# A minibinder against a DUF4398 domain

## The starting interface

The starting design was a 92-residue helical minibinder, set against a DUF4398 domain-containing protein from Bdellovibrionota. Every structure and binding outcome described here came from computation, not experiment.

Target sequence: MEMSLAQVAFLAAREAKAQTLAPGIFRKAEFYYLKAKSAYKRKYFNKAKQYAILSKKFSEKAEFIAIRKQTLENL

Starting binder: DDDDDDDDDDEMYKAQKEFIDILEKIVEVYAKINKKNSKLIKKLLKQIKIFKAYAKIMKDTDSDEIDELEVKRRKLMRNIVKNFKELKKASQ

Co-folded model of the target and the binder:
Amino acid sequence: MEMSLAQVAFLAAREAKAQTLAPGIFRKAEFYYLKAKSAYKRKYFNKAKQYAILSKKFSEKAEFIAIRKQTLENL
Amino acid sequence: DDDDDDDDDDEMYKAQKEFIDILEKIVEVYAKINKKNSKLIKKLLKQIKIFKAYAKIMKDTDSDEIDELEVKRRKLMRNIVKNFKELKKASQ
Repeated sequence: MEMSLAQVAFLAAREAKAQTLAPGIFRKAEFYYLKAKSAYKRKYFNKAKQYAILSKKFSEKAEFIAIRKQTLENL
Repeated sequence: DDDDDDDDDDEMYKAQKEFIDILEKIVEVYAKINKKNSKLIKKLLKQIKIFKAYAKIMKDTDSDEIDELEVKRRKLMRNIVKNFKELKKASQ
């Protein structure tokens, strides 16, 4: 569940171009996303859940910052 | 820091509300000077009102339902931005 929610949020941040528009927060989202995947692969499911929750949180923040920046820059 | 992670929900909503307040003011200007887009303007203002209501609803809601409300709020934000871009394009 948490891994799927993190993936959806991370892909939404990429679609909003957060890697360019919110690079600092996007890097945090990516860092925890990769840690979640690694922990899941190694069967450390509690760690994977914790990292996935963090990745989702940073991904959603990155997406918003990117949307806001794009929207306000094109006024 | 870990503080940013725990307090981010309130800061995130505050930032989202500030952004929405800016869009609302611009939409209200469009409503005053652009009579052609009245349906889109009314839809936007209704969506903005609903978005602002989420803060009160989420404070009164148990943790089991918060995730579903966050999903709806994020979807509403995307729809507001989509419709605002349409209004801006139609008003050029």

The binder's helices 1 and 3 lay against a helical stretch of the target. From helix 1, Met12, Ala15, Gln16 and Phe19 gathered around target Phe64. From helix 3, Val81 rested on target Ile67 and Phe84 on target Thr71 and Leu75, while Arg74 and Arg78 formed salt bridges with target Glu60 and Glu63, respectively. The binder's aspartate-rich N-terminal loop reached target Lys57.

Each variant carried substitutions in the best binder so far, called the incumbent, and was compared with it.

## The N-terminal loop and surrounding contacts

The first variant combined Asp5Pro, Asp9Glu and Ile26Leu. Asp5 had made a backbone hydrogen bond to target Lys57, Asp9 had grazed that lysine, and Ile26, in helix 1, had rested on target Leu75. Predicted affinity was roughly maintained, and the starting design remained the incumbent. Pro5 lay against target Leu54, Lys57 and Phe58, Glu9 made no steady contact, and Leu26 still reached target Leu75. Gains and losses may have cancelled.

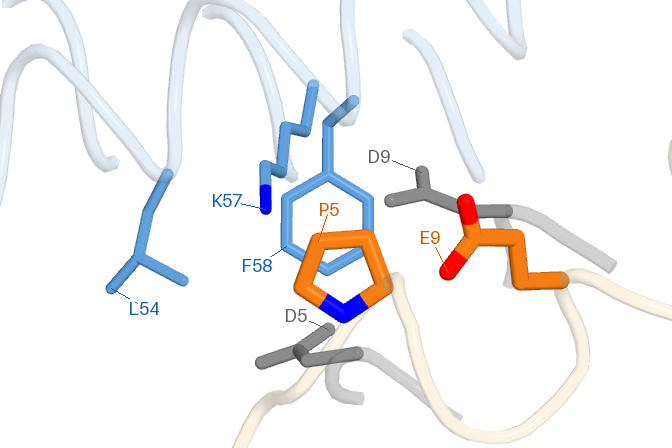
Asp5Pro and Asp9Glu near target Leu54, Lys57 and Phe58, with old side chains gray, new ones orange and target residues blue. In every panel, a dashed line is a polar contact in that particular model; some don't hold up in repeat predictions, and the text doesn't count them.

Next came Asp5Phe, Met12Phe and Ala15Glu. Asp5 had bonded to target Lys57, Met12 had touched target Lys61 and Phe64, and Ala15 had touched target Phe64. Tighter binding was computed, and this variant became the incumbent. Phe5 settled on target Gln50, Ile53 and Leu54, Phe12 kept the methionine's partners, and Glu15 added a salt bridge to target Arg68. Binder Asp4 also engaged target Lys28 and Tyr32. Nonpolar burial and charge pairing both plausibly helped, but their shares could not be separated.

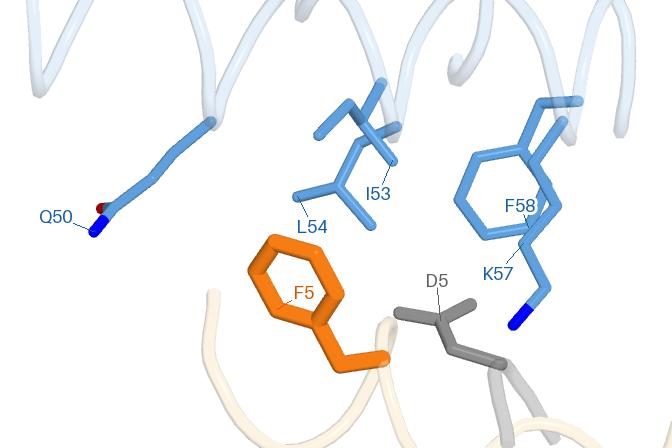
Asp5Phe beside target Gln50, Ile53, Leu54, Lys57 and Phe58.

Asp67Ser changed a helix 3 residue that had only brushed target Lys56. The model suggested little effect on recognition, so the incumbent stayed. Ser67 had no steady partner, and binder Asp4 left target Leu54. The aspartate had probably contributed little in this pose.

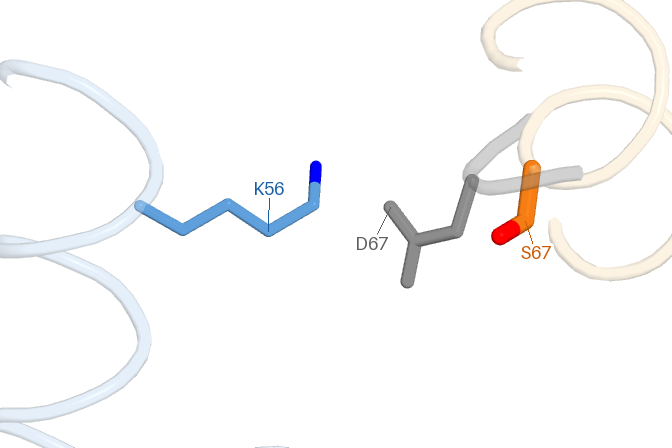
Asp67Ser near target Lys56.

Asp4Glu, Ile26Glu and Lys85Arg were tried together. Asp4 had paired with target Lys28, hydrogen-bonded to target Tyr32 and Lys57, and touched target Leu54 and Phe58. Ile26 had met target Leu75, and Lys85, in helix 3, had hydrogen-bonded to target Gln70. The variant showed reduced predicted binding and was set aside. Glu26 and Arg85 kept those partners, but Glu4 lost steady contact, and binder Asp7 left target Lys57 and Lys61. A loosened loop may have been responsible, as may a charge placed against leucine.

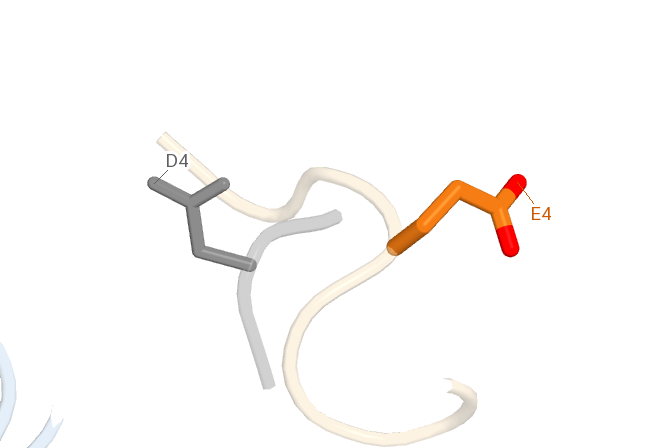
Asp4Glu, with the old binder laid onto the new pose and no target residue close enough to draw.

Another variant joined Asp4Lys to Arg78Asp and Val81Leu. Asp4 had held its loop contacts, including target Lys28, while Arg78 had paired with target Glu63 and Val81 had rested on target Ile67. These substitutions made a far poorer predicted binder, which was dropped. No reliable complex emerged. Both charge reversals could have turned attraction into repulsion, although the bulkier leucine could not be cleared of blame.

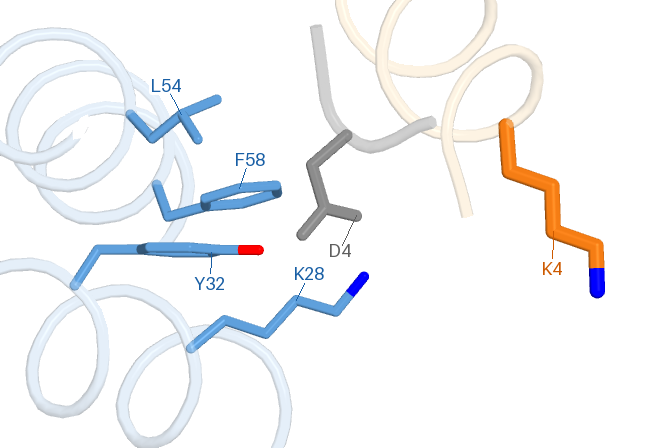
Asp4Lys laid onto the earlier design's pose, near target Lys28, Tyr32, Leu54 and Phe58.

Asp8Asn, Glu15Lys and Leu23Ile followed. Asp8 and Leu23 had just reached target Lys61 and Thr71, respectively, and Glu15 had contacted target Phe64 and Arg68. The prediction was that this binder might well bind less avidly, and it was not kept. Asn8 stayed marginal and Ile23 lost contact. Lys15 still touched target Phe64, but the salt bridge was gone, as were binder Asp4's links to target Lys28 and Tyr32. A positive charge probably suited this basic neighbourhood poorly.

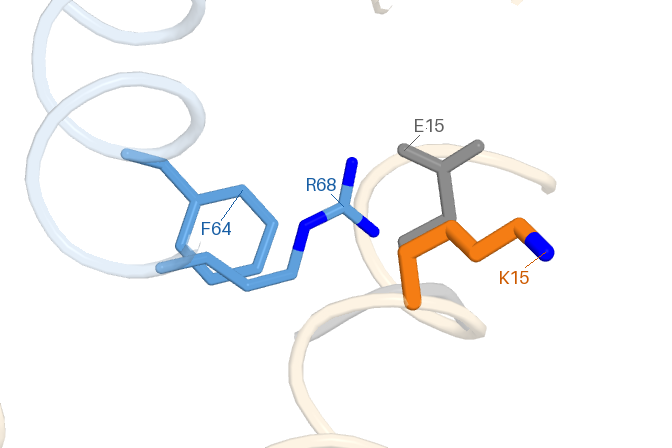
Glu15Lys beside target Phe64 and Arg68.

Asp8Glu, on its own, lengthened a loop residue that had skimmed target Lys61. Predicted affinity decreased, leaving the incumbent in place. Glu8 remained just as peripheral, so its own contacts did not explain the result. Binder Asp9 gained a salt bridge to target Lys57 while Asp4 lost target Lys28 and Tyr32, suggesting that the loop had rearranged.

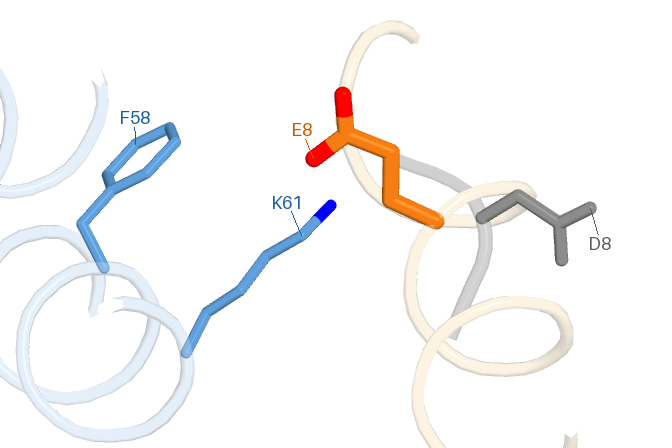
Asp8Glu near target Phe58 and Lys61.

Asp4Met and Phe5Val came with Ile22Leu in helix 1. Asp4 had tied the loop to target Lys28, Tyr32 and their neighbours, Phe5 had covered target Gln50, Ile53 and Leu54, and Ile22 had grazed target Leu72. Weaker binding was computed, and the variant was discarded. Met4 touched only target Leu54, Val5 had no steady partner, and Leu22 changed little. Binder Asp7 and Lys85 also lost contacts. The loop's reduced hold was a likely cause.

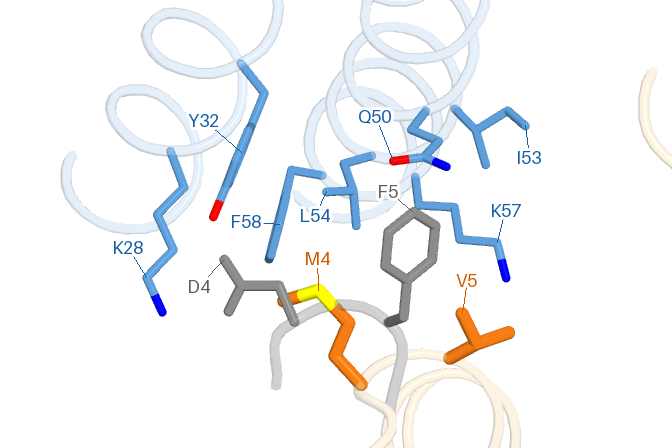
Asp4Met and Phe5Val with target Lys28, Tyr32, Gln50, Ile53, Leu54, Lys57 and Phe58.

Asp1Ser, Asp7Phe and Met77Leu were then combined. Asp1 had hydrogen-bonded to target Tyr32, Asp7 had touched target Lys57 and paired with target Lys61, and Met77, in helix 3, had rested on target Phe64. The model suggested enhanced recognition, making this the new incumbent. Ser1 had no steady contact, Leu77 kept target Phe64, and Phe7 lay across target Lys57, Phe58 and Lys61. Binder Asp9 now paired with target Lys57, and Glu15 with target Lys61.

An aromatic ring can pack against both another ring and the nonpolar stems of lysines, which may have helped, though Phe7 was not tested alone. Binder Asp4 again lost target Lys28 and Tyr32, so those contacts were evidently not indispensable.

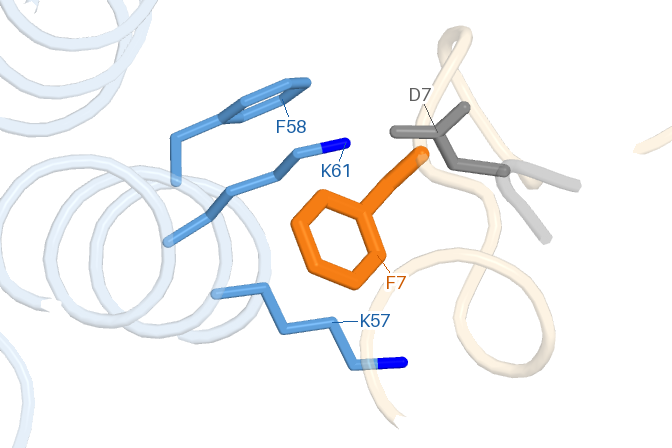
Asp7Phe beside target Lys57, Phe58 and Lys61.

## Helix 1 and the surface around target Phe64

The next variant carried Phe5Leu, Glu11Ile and Phe19Tyr. In the incumbent, Phe5 had touched target Leu54, Glu11 had paired with target Lys61, and Phe19 had nestled among target Phe64, Arg68, Thr71 and Leu72. It showed reduced predicted binding and was not adopted. Tyr19 kept those neighbours and hydrogen-bonded to target Thr71, but Leu5 and Ile11 lost contact. Binder Glu15 left target Lys61, and Leu77 left target Phe64. These losses may have outweighed the new bond.

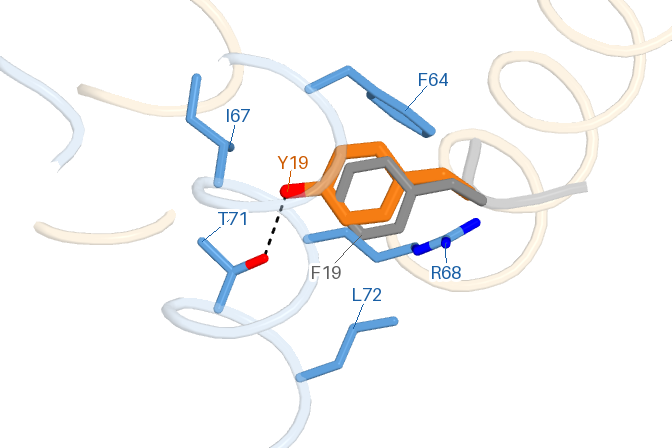
Phe19Tyr among target Phe64, Ile67, Arg68, Thr71 and Leu72.

Phe7Met, Arg78Gln and Phe84Pro spanned the loop and helix 3. Phe7 had covered target Lys57, Phe58 and Lys61, Arg78 had paired with target Glu63, and Phe84 had lain on target Thr71 and Leu75. The result was a far poorer predicted binder, with no dependable pose, and the incumbent stood. Two rings and a charge disappeared at once, and proline, which lacks a backbone amide hydrogen, may also have distorted the helix.

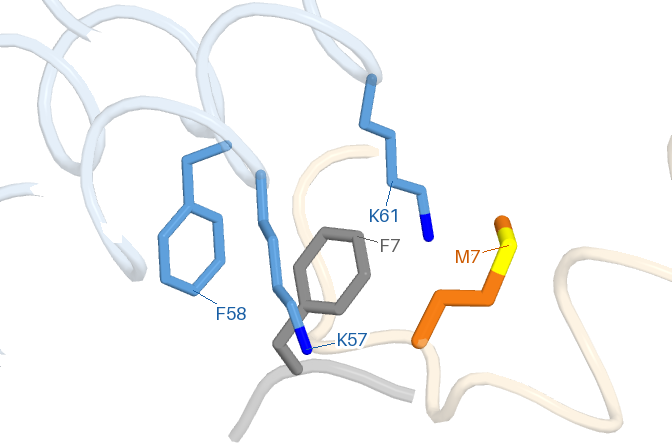
Phe7Met laid onto the earlier design's pose, near target Lys57, Phe58 and Lys61.

Glu15Ile, Gln16Trp and Phe19Leu altered three helix 1 residues that had all touched target Phe64. Glu15 had also paired with target Lys61, and Phe19 had extended to target Arg68, Thr71 and Leu72. This binder was expected to bind far less avidly and was rejected. The model could not place it with confidence. A lost salt bridge, crowding by tryptophan and a smaller side chain at position 19 were all possible causes.

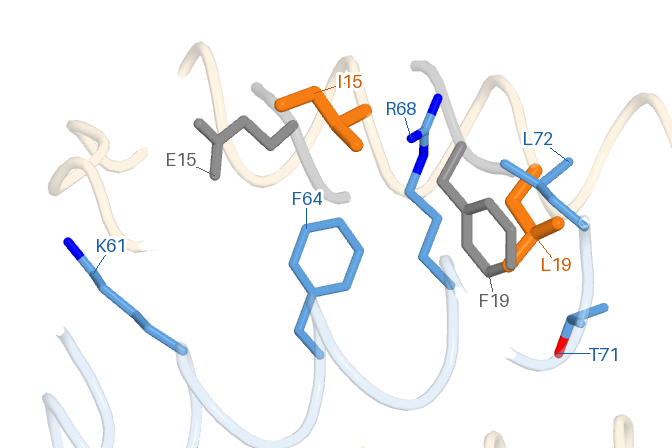
Phe19Leu and Glu15Ile with target Lys61, Phe64, Arg68, Thr71 and Leu72.

Glu11Lys and Glu15Gln were joined by Lys88Leu in helix 3. Both glutamates had paired with target Lys61, while Lys88 had hydrogen-bonded to the backbone of target Asn74 and touched target Leu75. Predicted affinity fell, and the incumbent was retained. Lys11 had no steady partner, Gln15 only brushed target Phe64 and Arg68, and Leu88 scarcely reached target Leu75. Removing the acids around target Lys61 probably hurt, as may the lost hydrogen bond.

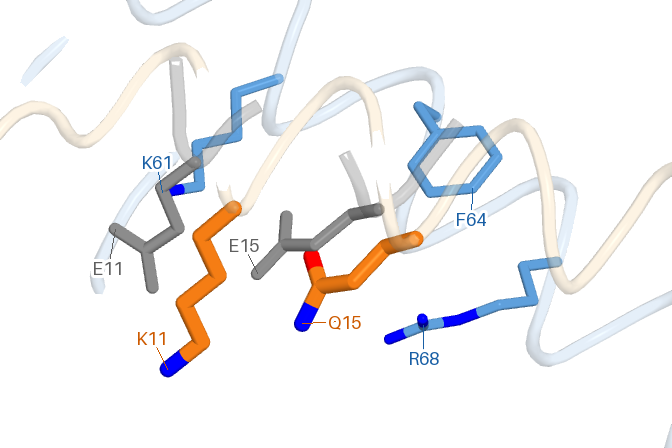
Glu15Gln and Glu11Lys near target Lys61, Phe64 and Arg68.

Phe19Glu alone replaced the ring that had sat among target Phe64, Arg68, Thr71 and Leu72. Far weaker binding was computed, with no credible pose, and the substitution was dropped. Although target Arg68 offered an opposite charge, the site apparently needed nonpolar bulk, and burying a carboxylate is costly.

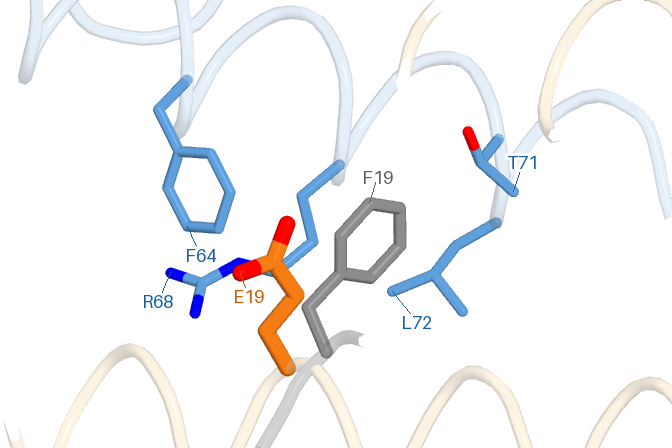
Phe19Glu with target Phe64, Arg68, Thr71 and Leu72.

Phe19Trp put a larger ring among the same target residues. The model suggested that it hindered recognition, so Phe19 stayed. Trp19 kept the old partners, reached target Ile67 and hydrogen-bonded to target Thr71, but binder Leu77 lost target Phe64, as it had in the tyrosine variant. The extra bulk may have disturbed neighbouring packing, so that added contacts did not mean a better fit.

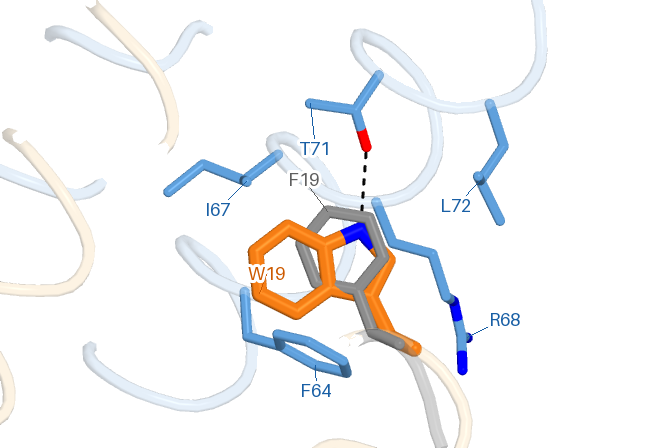
Phe19Trp among target Phe64, Ile67, Arg68, Thr71 and Leu72.

## Helix 3 and the charged patch it faces

Arg74Ile changed a residue that had lain against target Glu60, hydrogen-bonded to its backbone and formed a salt bridge with target Glu63. The variant showed greatly improved predicted binding and became the incumbent. Ile74 only lightly touched target Glu60, Glu63 and Phe64, which did not itself explain the gain. However, binder Asp67 gained a backbone hydrogen bond to target Lys56, and binder Glu70 a salt bridge to target Lys57. Removing the long arginine may have let helix 3 settle more favorably.

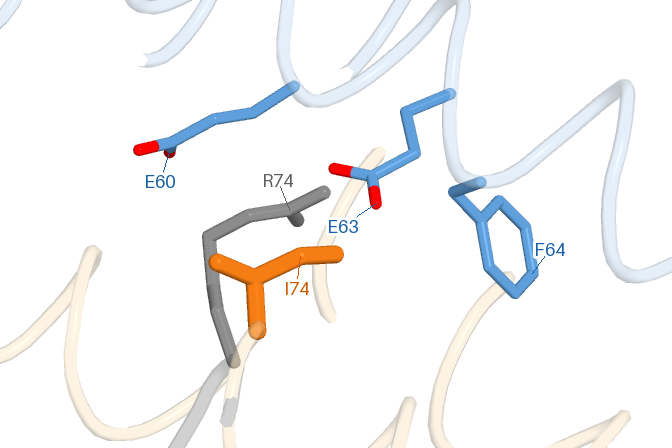
Arg74Ile beside target Glu60, Glu63 and Phe64.

Phe7Arg, Asp67Trp and Leu77Met were made together. Phe7 had covered target Lys57, Phe58 and Lys61, Asp67 had bonded to target Lys56, and Leu77 had touched target Phe64 and Ile67. The substitutions made a far poorer predicted binder, which was not carried forward. Trp67 reached target Glu2, Leu5, Ile53 and Lys56, but Arg7 had no steady contact and Met77 kept only target Phe64. Binder Glu15 switched from target Lys61 to Arg68. Repulsion between Arg7 and the target's lysines was one plausible cause.

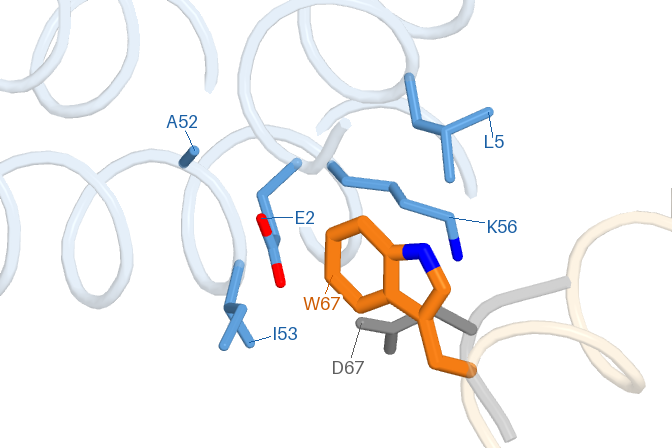
Asp67Trp near target Glu2, Leu5, Ala52, Ile53 and Lys56.

## The interface as a whole

The best design was the Arg74Ile variant, which also carried Asp1Ser, Asp5Phe, Asp7Phe, Met12Phe, Ala15Glu and Met77Leu. It was predicted to bind far better than the starting design, with a confidently modelled interface.

Final binder: SDDDFDFDDDEFYKEQKEFIDILEKIVEVYAKINKKNSKLIKKLLKQIKIFKAYAKIMKDTDSDEIDELEVKRIKLLRNIVKNFKELKKASQ

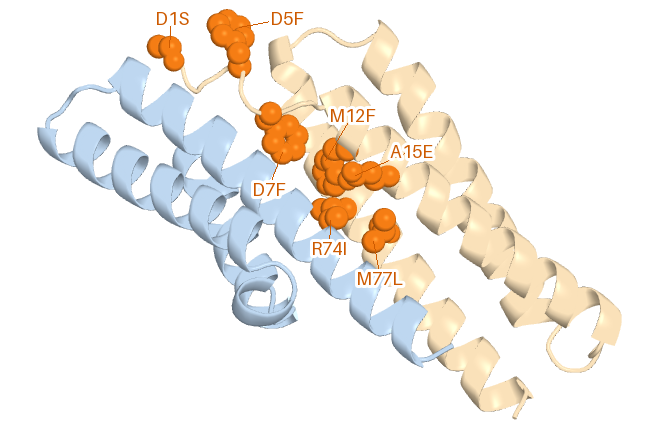
The final complex, with the target pale blue, the binder pale orange and side chains that differ from the start as orange spheres.

The predictions favored nonpolar cover along target Phe64, Ile67, Thr71, Leu72 and Leu75, supplied by binder Phe12, Phe19, Ile26, Leu77, Val81 and Phe84. Position 19 gave the clearest evidence, since phenylalanine beat both glutamate and tryptophan in single substitutions. At binder position 74, compact isoleucine was strongly preferred to arginine, despite the lost salt bridge.

Other preferences rested on combined substitutions or modelled contacts and were less certain. The favored design put an aromatic ring at binder position 7 against target Phe58, and acids at binder positions 9, 15 and 70 near target Lys56, Lys57 and Lys61. It kept binder Arg78 opposite target Glu63 and Lys88 at the backbone of target Asn74. The predictions argued against positive charges facing the target's basic patches, proline within helix 3, and either charge or extra bulk at binder position 19.